The target is a type VI secretion system ImpA family N-terminal domain-containing protein from Enterobacterales.

Target sequence: MYLINFLHIKEELDKRFHPARPDINWQYVHELCISLFNQNGVDLQTASWFVICRQNQAGLDGLNEGLYLIHKILTQHWQTLWPIQTHTRINILSSLSQQLILGIRGTTFVYSDLPILYQIEELLKNINHHFKTLEIKHLVQFDYLENLIIAQARQLENADTLDNNFNSPELSPTINKEDKNPD

Starting minibinder sequence: MLEELKESIKEIMEEIKEEVKEIEGSKNWRQGFRYVAAQFFLKVLEKVGISEEIIEIFEEVFDEVESE

All structures and outcomes here are computed by a structure prediction model, and none has been tested experimentally.

Does changing the binder's alanine 38 to glutamate, phenylalanine 41 to leucine and isoleucine 55 to leucine improve binding?

Prediction: No, it binds far worse, with no reliable placement on the target. In the starting design, our template, Ala38 and Phe41 on helix 2 and Ile55 on helix 3 cover the target's Leu3, Ile4, Phe6 and Leu7. Burying a charge against this greasy patch may be costly.

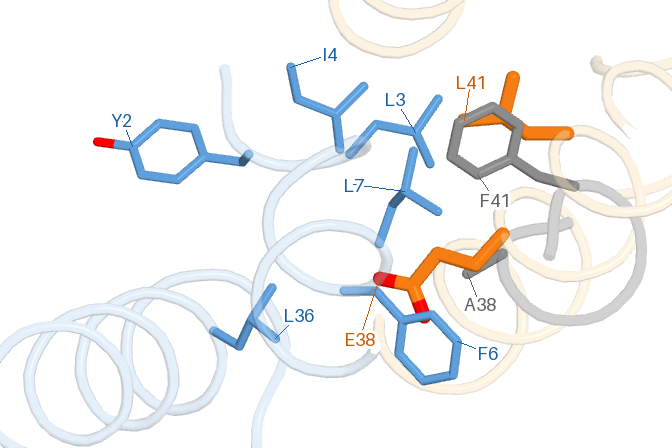
Alanine 38 to glutamate and phenylalanine 41 to leucine near target Leu3 and Phe6, with old side chains gray, new ones orange and target residues blue. These views use one predicted model apiece and draw its polar contacts as dashes; the discussion ignores those that don't recur across predictions.

Is replacing glutamine 31 with arginine, phenylalanine 41 with proline and leucine 42 with arginine, all on helix 2, enhancing, neutral or detrimental?

Prediction: Strongly detrimental, and the binding mode becomes uncertain. The template's Gln31 hydrogen-bonds to target Asn40, while its Phe41 and Leu42 share target Leu7. Proline probably disrupts the helix, and arginine is a poor substitute on hydrophobic ground.

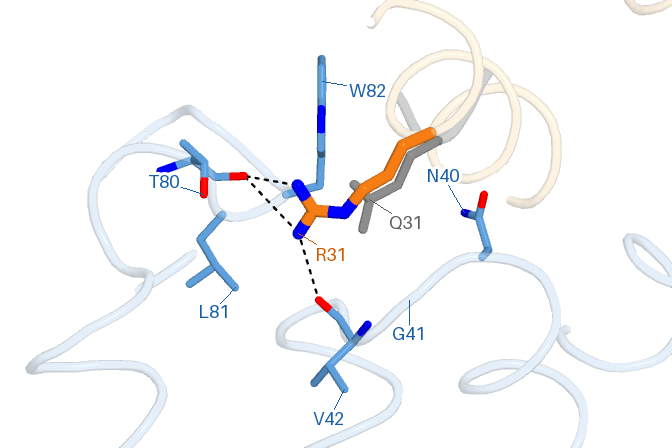
Glutamine 31 to arginine near target Asn40 and Trp82.

Gain, loss or no change from arginine 34 to lysine, alanine 38 to phenylalanine and leucine 42 to glutamine on helix 2?

Prediction: A large loss, again without a dependable docked structure. The template's Arg34 hydrogen-bonds to the backbone of target Gln39, which lysine may not reach. Phenylalanine could also crowd target Phe6, where alanine fits.

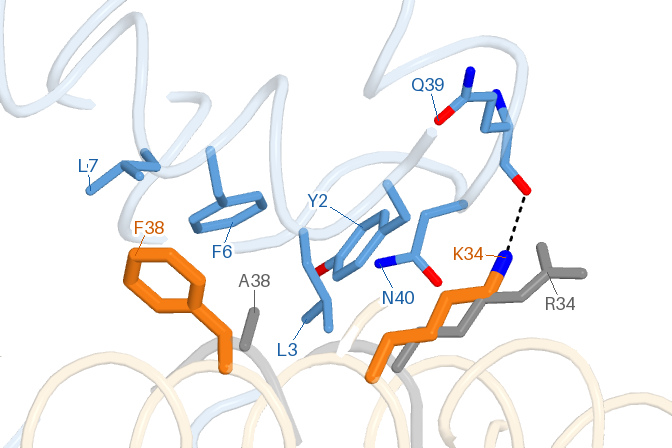
Arginine 34 to lysine and alanine 38 to phenylalanine near target Phe6 and Gln39.

Do arginine 34 to tyrosine, phenylalanine 41 to leucine and leucine 42 to valine strengthen binding?

Prediction: No, it weakens. The binder's Tyr34 reaches target Leu3, Phe6 and Leu36, but the Gln39 hydrogen bond disappears, and binder Gln31 loosens its hold on Asn40. Both smaller replacements lose target Leu7. The added packing apparently cannot cover these losses.

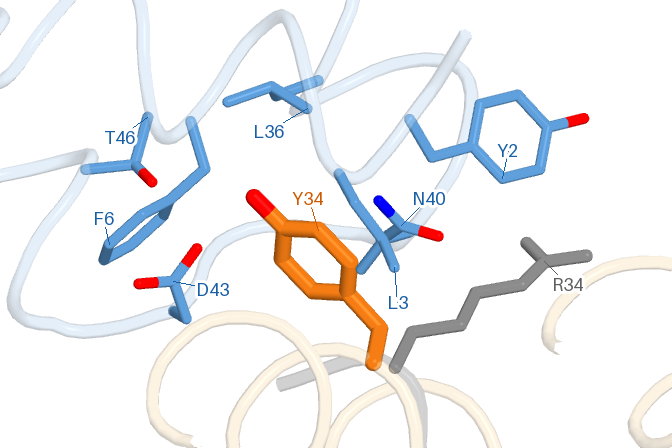
Arginine 34 to tyrosine near target Tyr2, Leu36 and Asn40.

How would you classify tyrosine 35 to phenylalanine, alanine 38 to serine and leucine 45 to valine on helix 2: enhancing, neutral or detrimental?

Prediction: Detrimental. The binder's Phe35 keeps tyrosine's contacts with target Asp43, Gln45, Trp82 and Pro83 and adds Phe6, which Ser38 also still touches. However, binder Val45 hardly reaches target Leu7, and Ile55 loses it. Exposing that leucine is one plausible cost.

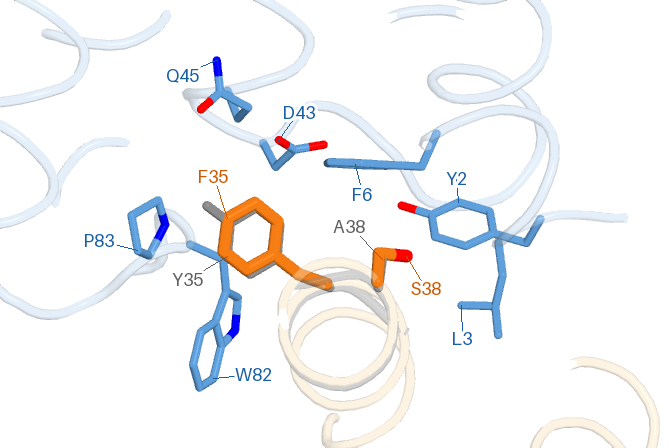
Tyrosine 35 to phenylalanine and alanine 38 to serine near target Phe6 and Trp82.

Do alanine 38 to serine and leucine 45 to proline bring a gain, a loss or no change?

Prediction: A large loss. The binder's Ser38 stays against target Phe6, but Pro45 only grazes Leu7, and Ile55 again lets go of it. The contacts resemble the previous variant's, so the steeper drop may reflect proline straining helix 2.

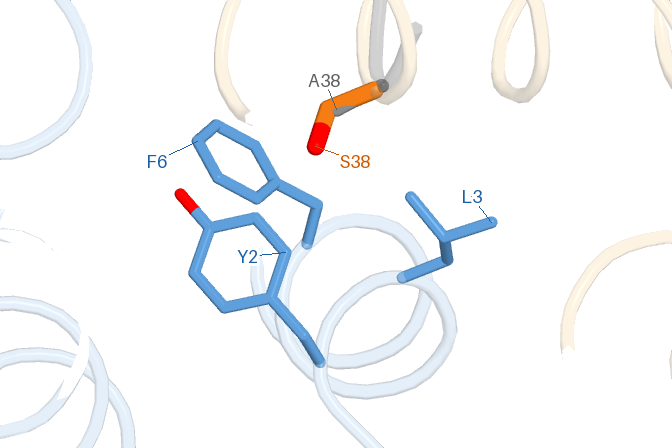
Alanine 38 to serine beside target Phe6.

Does the binder hold on better with glutamine 39 to glutamate on helix 2 and serine 51 to glutamate in the following loop?

Prediction: Yes, binding goes up, and this variant becomes the template. Binder position 39 shifts from brushing target Phe6 to brushing Pro83 and Thr88, while position 51 makes no steady contact before or after. Binder Ala38 picks up target Tyr2, but such small shifts do not clearly explain the gain.

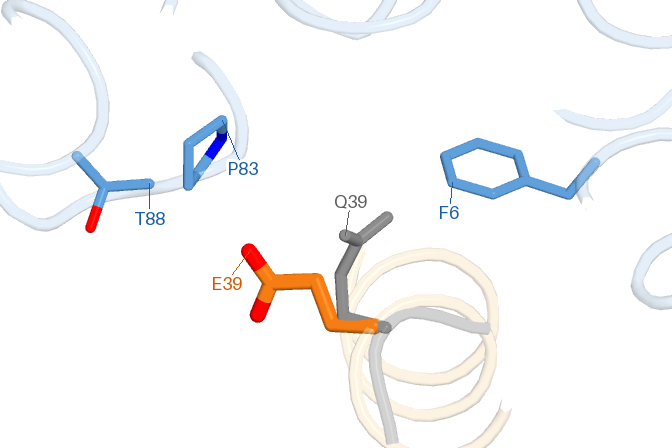
Glutamine 39 to glutamate near target Phe6, Pro83 and Thr88.

Enhancing, neutral or detrimental: isoleucine 12 to threonine on helix 1, arginine 34 to tyrosine, and serine 67 to asparagine on helix 3?

Prediction: Detrimental. Binder positions 12 and 67 stay off the interface, although they could affect folding. Tyr34 adds packing with target Leu3 and Leu36 but gives up the Gln39 hydrogen bond, and binder Gln31 detaches from Asn40. This polar network seems worth more than the ring.

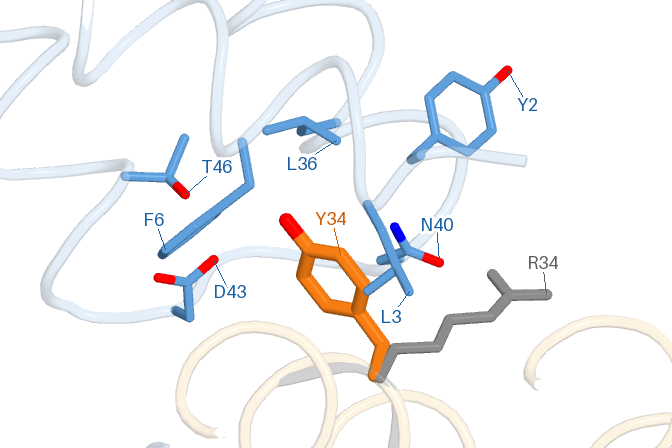
Arginine 34 to tyrosine near target Leu3, Leu36 and Asn40.

Gain, loss or no change from phenylalanine 41 to leucine, leucine 42 to valine and, on helix 3, glutamate 52 to lysine?

Prediction: Essentially no change, so the template stays. The binder's Leu41 keeps target Leu3 and Leu7, while Val42 drops Leu7 but retains Phe6 and Lys10. Position 52 remains out of contact. Smaller hydrophobic residues seem tolerable here while the patch stays covered.

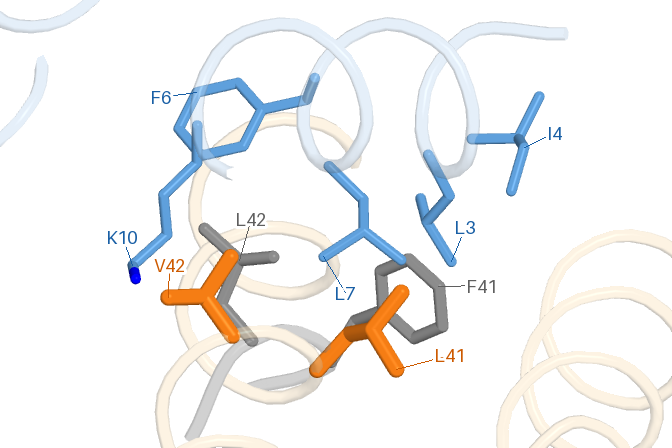
Leucine 42 to valine and phenylalanine 41 to leucine near target Leu3, Leu7 and Lys10.

Does pairing arginine 34 to tyrosine with phenylalanine 41 to leucine tighten binding?

Prediction: No, it is much weaker. The hydrogen bonds from binder positions 31 and 34 to target Asn40 and Gln39 vanish. Leu41 now misses target Leu7 and scarcely meets Leu3. Since leucine was just tolerated, its fit probably depends on its neighbors.

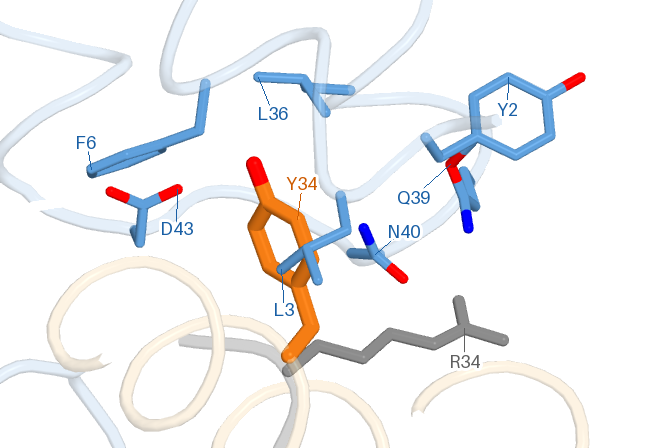
Arginine 34 to tyrosine near target Gln39 and Asn40.

Are leucine 45 to tyrosine and isoleucine 55 to valine enhancing, neutral or detrimental together?

Prediction: Detrimental. The binder's Tyr45 keeps target Leu7 and adds a hydrogen bond to Glu11, but binder Ile50 loses its contact with that glutamate. Val55 moves from target Leu7 to Ile4. The new bond may simply displace useful packing.

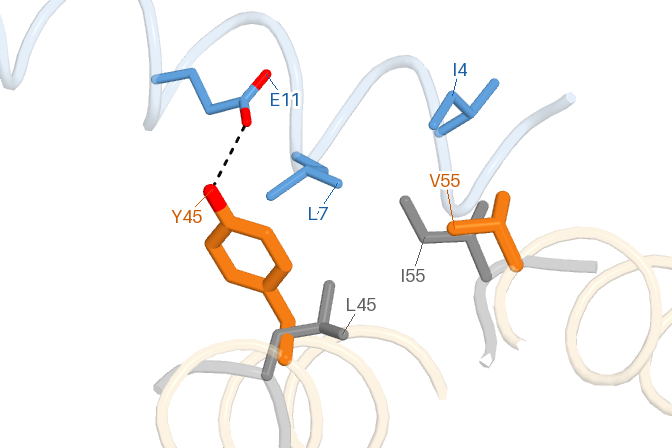
Leucine 45 to tyrosine and isoleucine 55 to valine near target Ile4, Leu7 and Glu11.

Is there a gain, a loss or no change from tyrosine 35 to methionine and alanine 37 to leucine on helix 2, plus isoleucine 50 to histidine in the loop?

Prediction: A large loss. The binder's Leu37 settles against target Leu3, and His50 adds a hydrogen bond to Glu11. Yet Met35 loses target Gln45 and Pro83, suggesting that a flexible chain cannot fill the space of a flat ring.

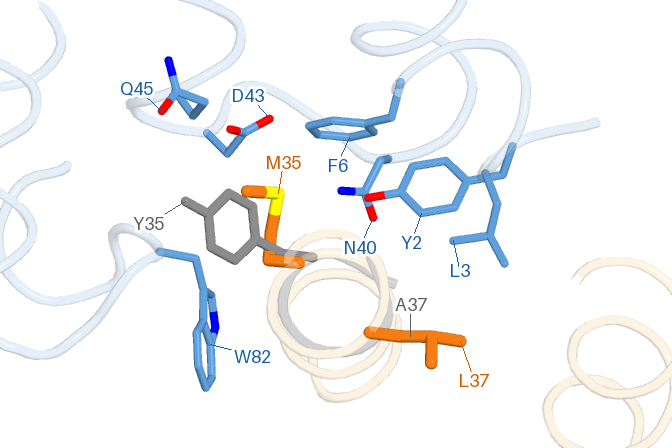
Tyrosine 35 to methionine and alanine 37 to leucine near target Leu3, Gln45 and Trp82.

Does binding improve with isoleucine 23 to valine on helix 1, plus glycine 32 to isoleucine and tyrosine 35 to leucine on helix 2?

Prediction: No, it falls sharply. The binder's Ile32 now presses on target Trp82, but positions 20, 23 and 24 all lose that tryptophan, perhaps because the added bulk pushes helix 1 away. Leu35 also misses target Gln45 and Pro83.

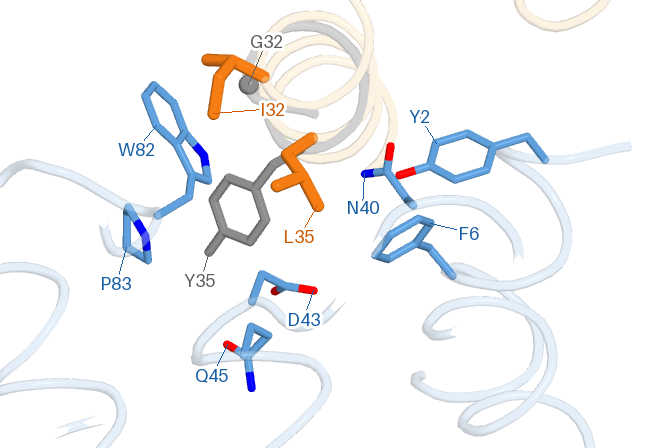
Tyrosine 35 to leucine and glycine 32 to isoleucine near target Trp82 and Pro83.

Would you call leucine 42 to glutamate, with glutamate 59 to isoleucine on helix 3, enhancing, neutral or detrimental?

Prediction: Detrimental. The binder's Glu42 forms a salt bridge with target Lys10 but abandons Phe6 and Leu7. Ile59 touches target Ile4 but cannot make glutamate's hydrogen bonds to the Met1 and Ile4 backbone. Each replacement appears to discard chemistry that suited its site.

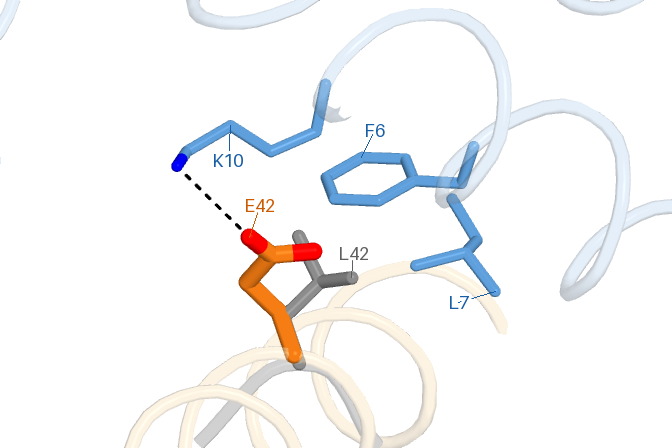
Leucine 42 to glutamate near target Phe6, Leu7 and Lys10.

Gain, loss or no change from tyrosine 35 to methionine, alanine 37 to valine and, on helix 3, phenylalanine 58 to tyrosine?

Prediction: A large loss. The binder's Tyr58 preserves contact with target Leu3, while Val37 touches nothing consistently. Met35 loses target Phe6, Gln45 and Pro83, and binder Glu24 releases Trp82. The missing ring at 35 is again a likely contributor.

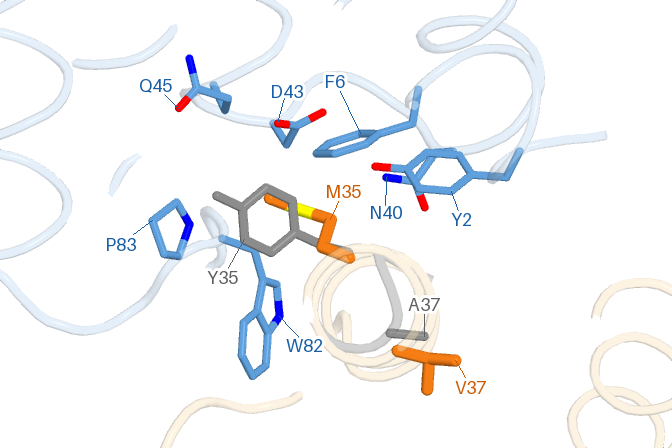
Tyrosine 35 to methionine and alanine 37 to valine near target Phe6, Gln45 and Pro83.

Do arginine 30 to lysine on helix 2, leucine 42 to valine and isoleucine 50 to arginine make the binder hold on better?

Prediction: Yes, binding goes up, making this the new template. The binder's Arg50 keeps isoleucine's contact with target Glu11 and adds a salt bridge, while Val42 retains Phe6, Leu7 and Lys10. Lys30, like arginine, just skims target Asn40, which gains a hydrogen bond from binder Arg34. Pairing charges without sacrificing packing plausibly helps, though no replacement is tested alone.

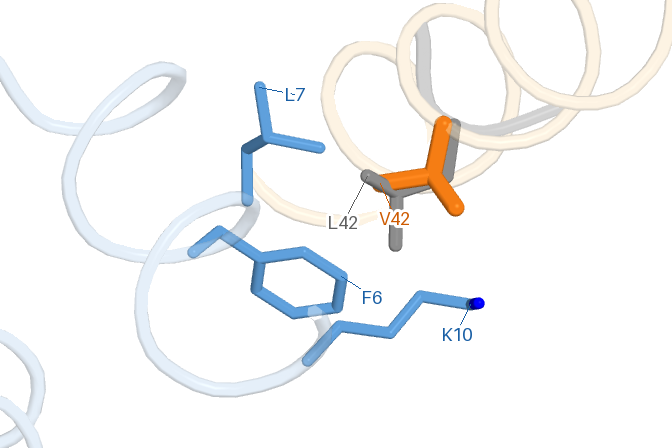
Leucine 42 to valine near target Phe6, Leu7 and Lys10.

This variant is the best overall, with a confidently modelled interface and better predicted binding than the start. It carries forward Lys30, Glu39, Val42, Arg50 and Glu51.

Final sequence: MLEELKESIKEIMEEIKEEVKEIEGSKNWKQGFRYVAAEFFVKVLEKVGREEEIIEIFEEVFDEVESE

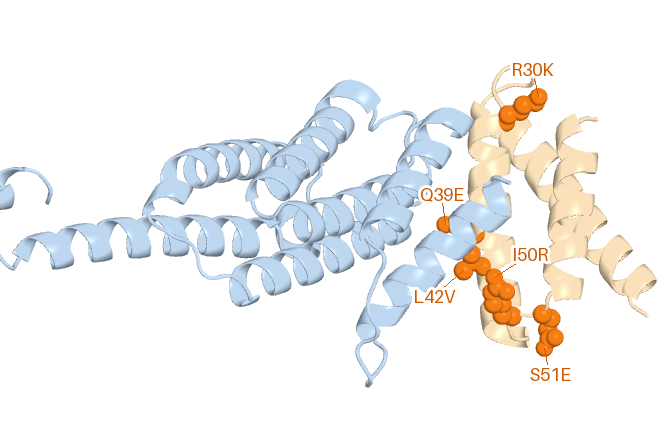
The final complex, with the target pale blue, the binder pale orange and changed side chains as orange spheres.

The predictions favor hydrophobic cover for the target's Tyr2, Leu3, Phe6 and Leu7, supplied by a small Ala38, phenylalanines at 41, 58 and 62, leucine or valine at 42, and Leu45. Around target Trp82, they favor the binder's Val20, Ile23, Glu24 and Val36, with an aromatic ring at 35 that also reaches Gln45 and Pro83.

Polar residues suit the edges. Binder Gln31 and Arg34 hydrogen-bond to target Asn40 and Gln39, Glu59 meets the Ile4 backbone, and Glu46 and Arg50 pair with Lys10 and Glu11.

Because replacements always came in groups, the warnings are inferences: avoid proline in helix 2, charges on the hydrophobic patch, bulk at 32 or 38, tyrosine at 34 and nonaromatic residues at 35. The predictions favor new polar contacts that leave existing packing intact.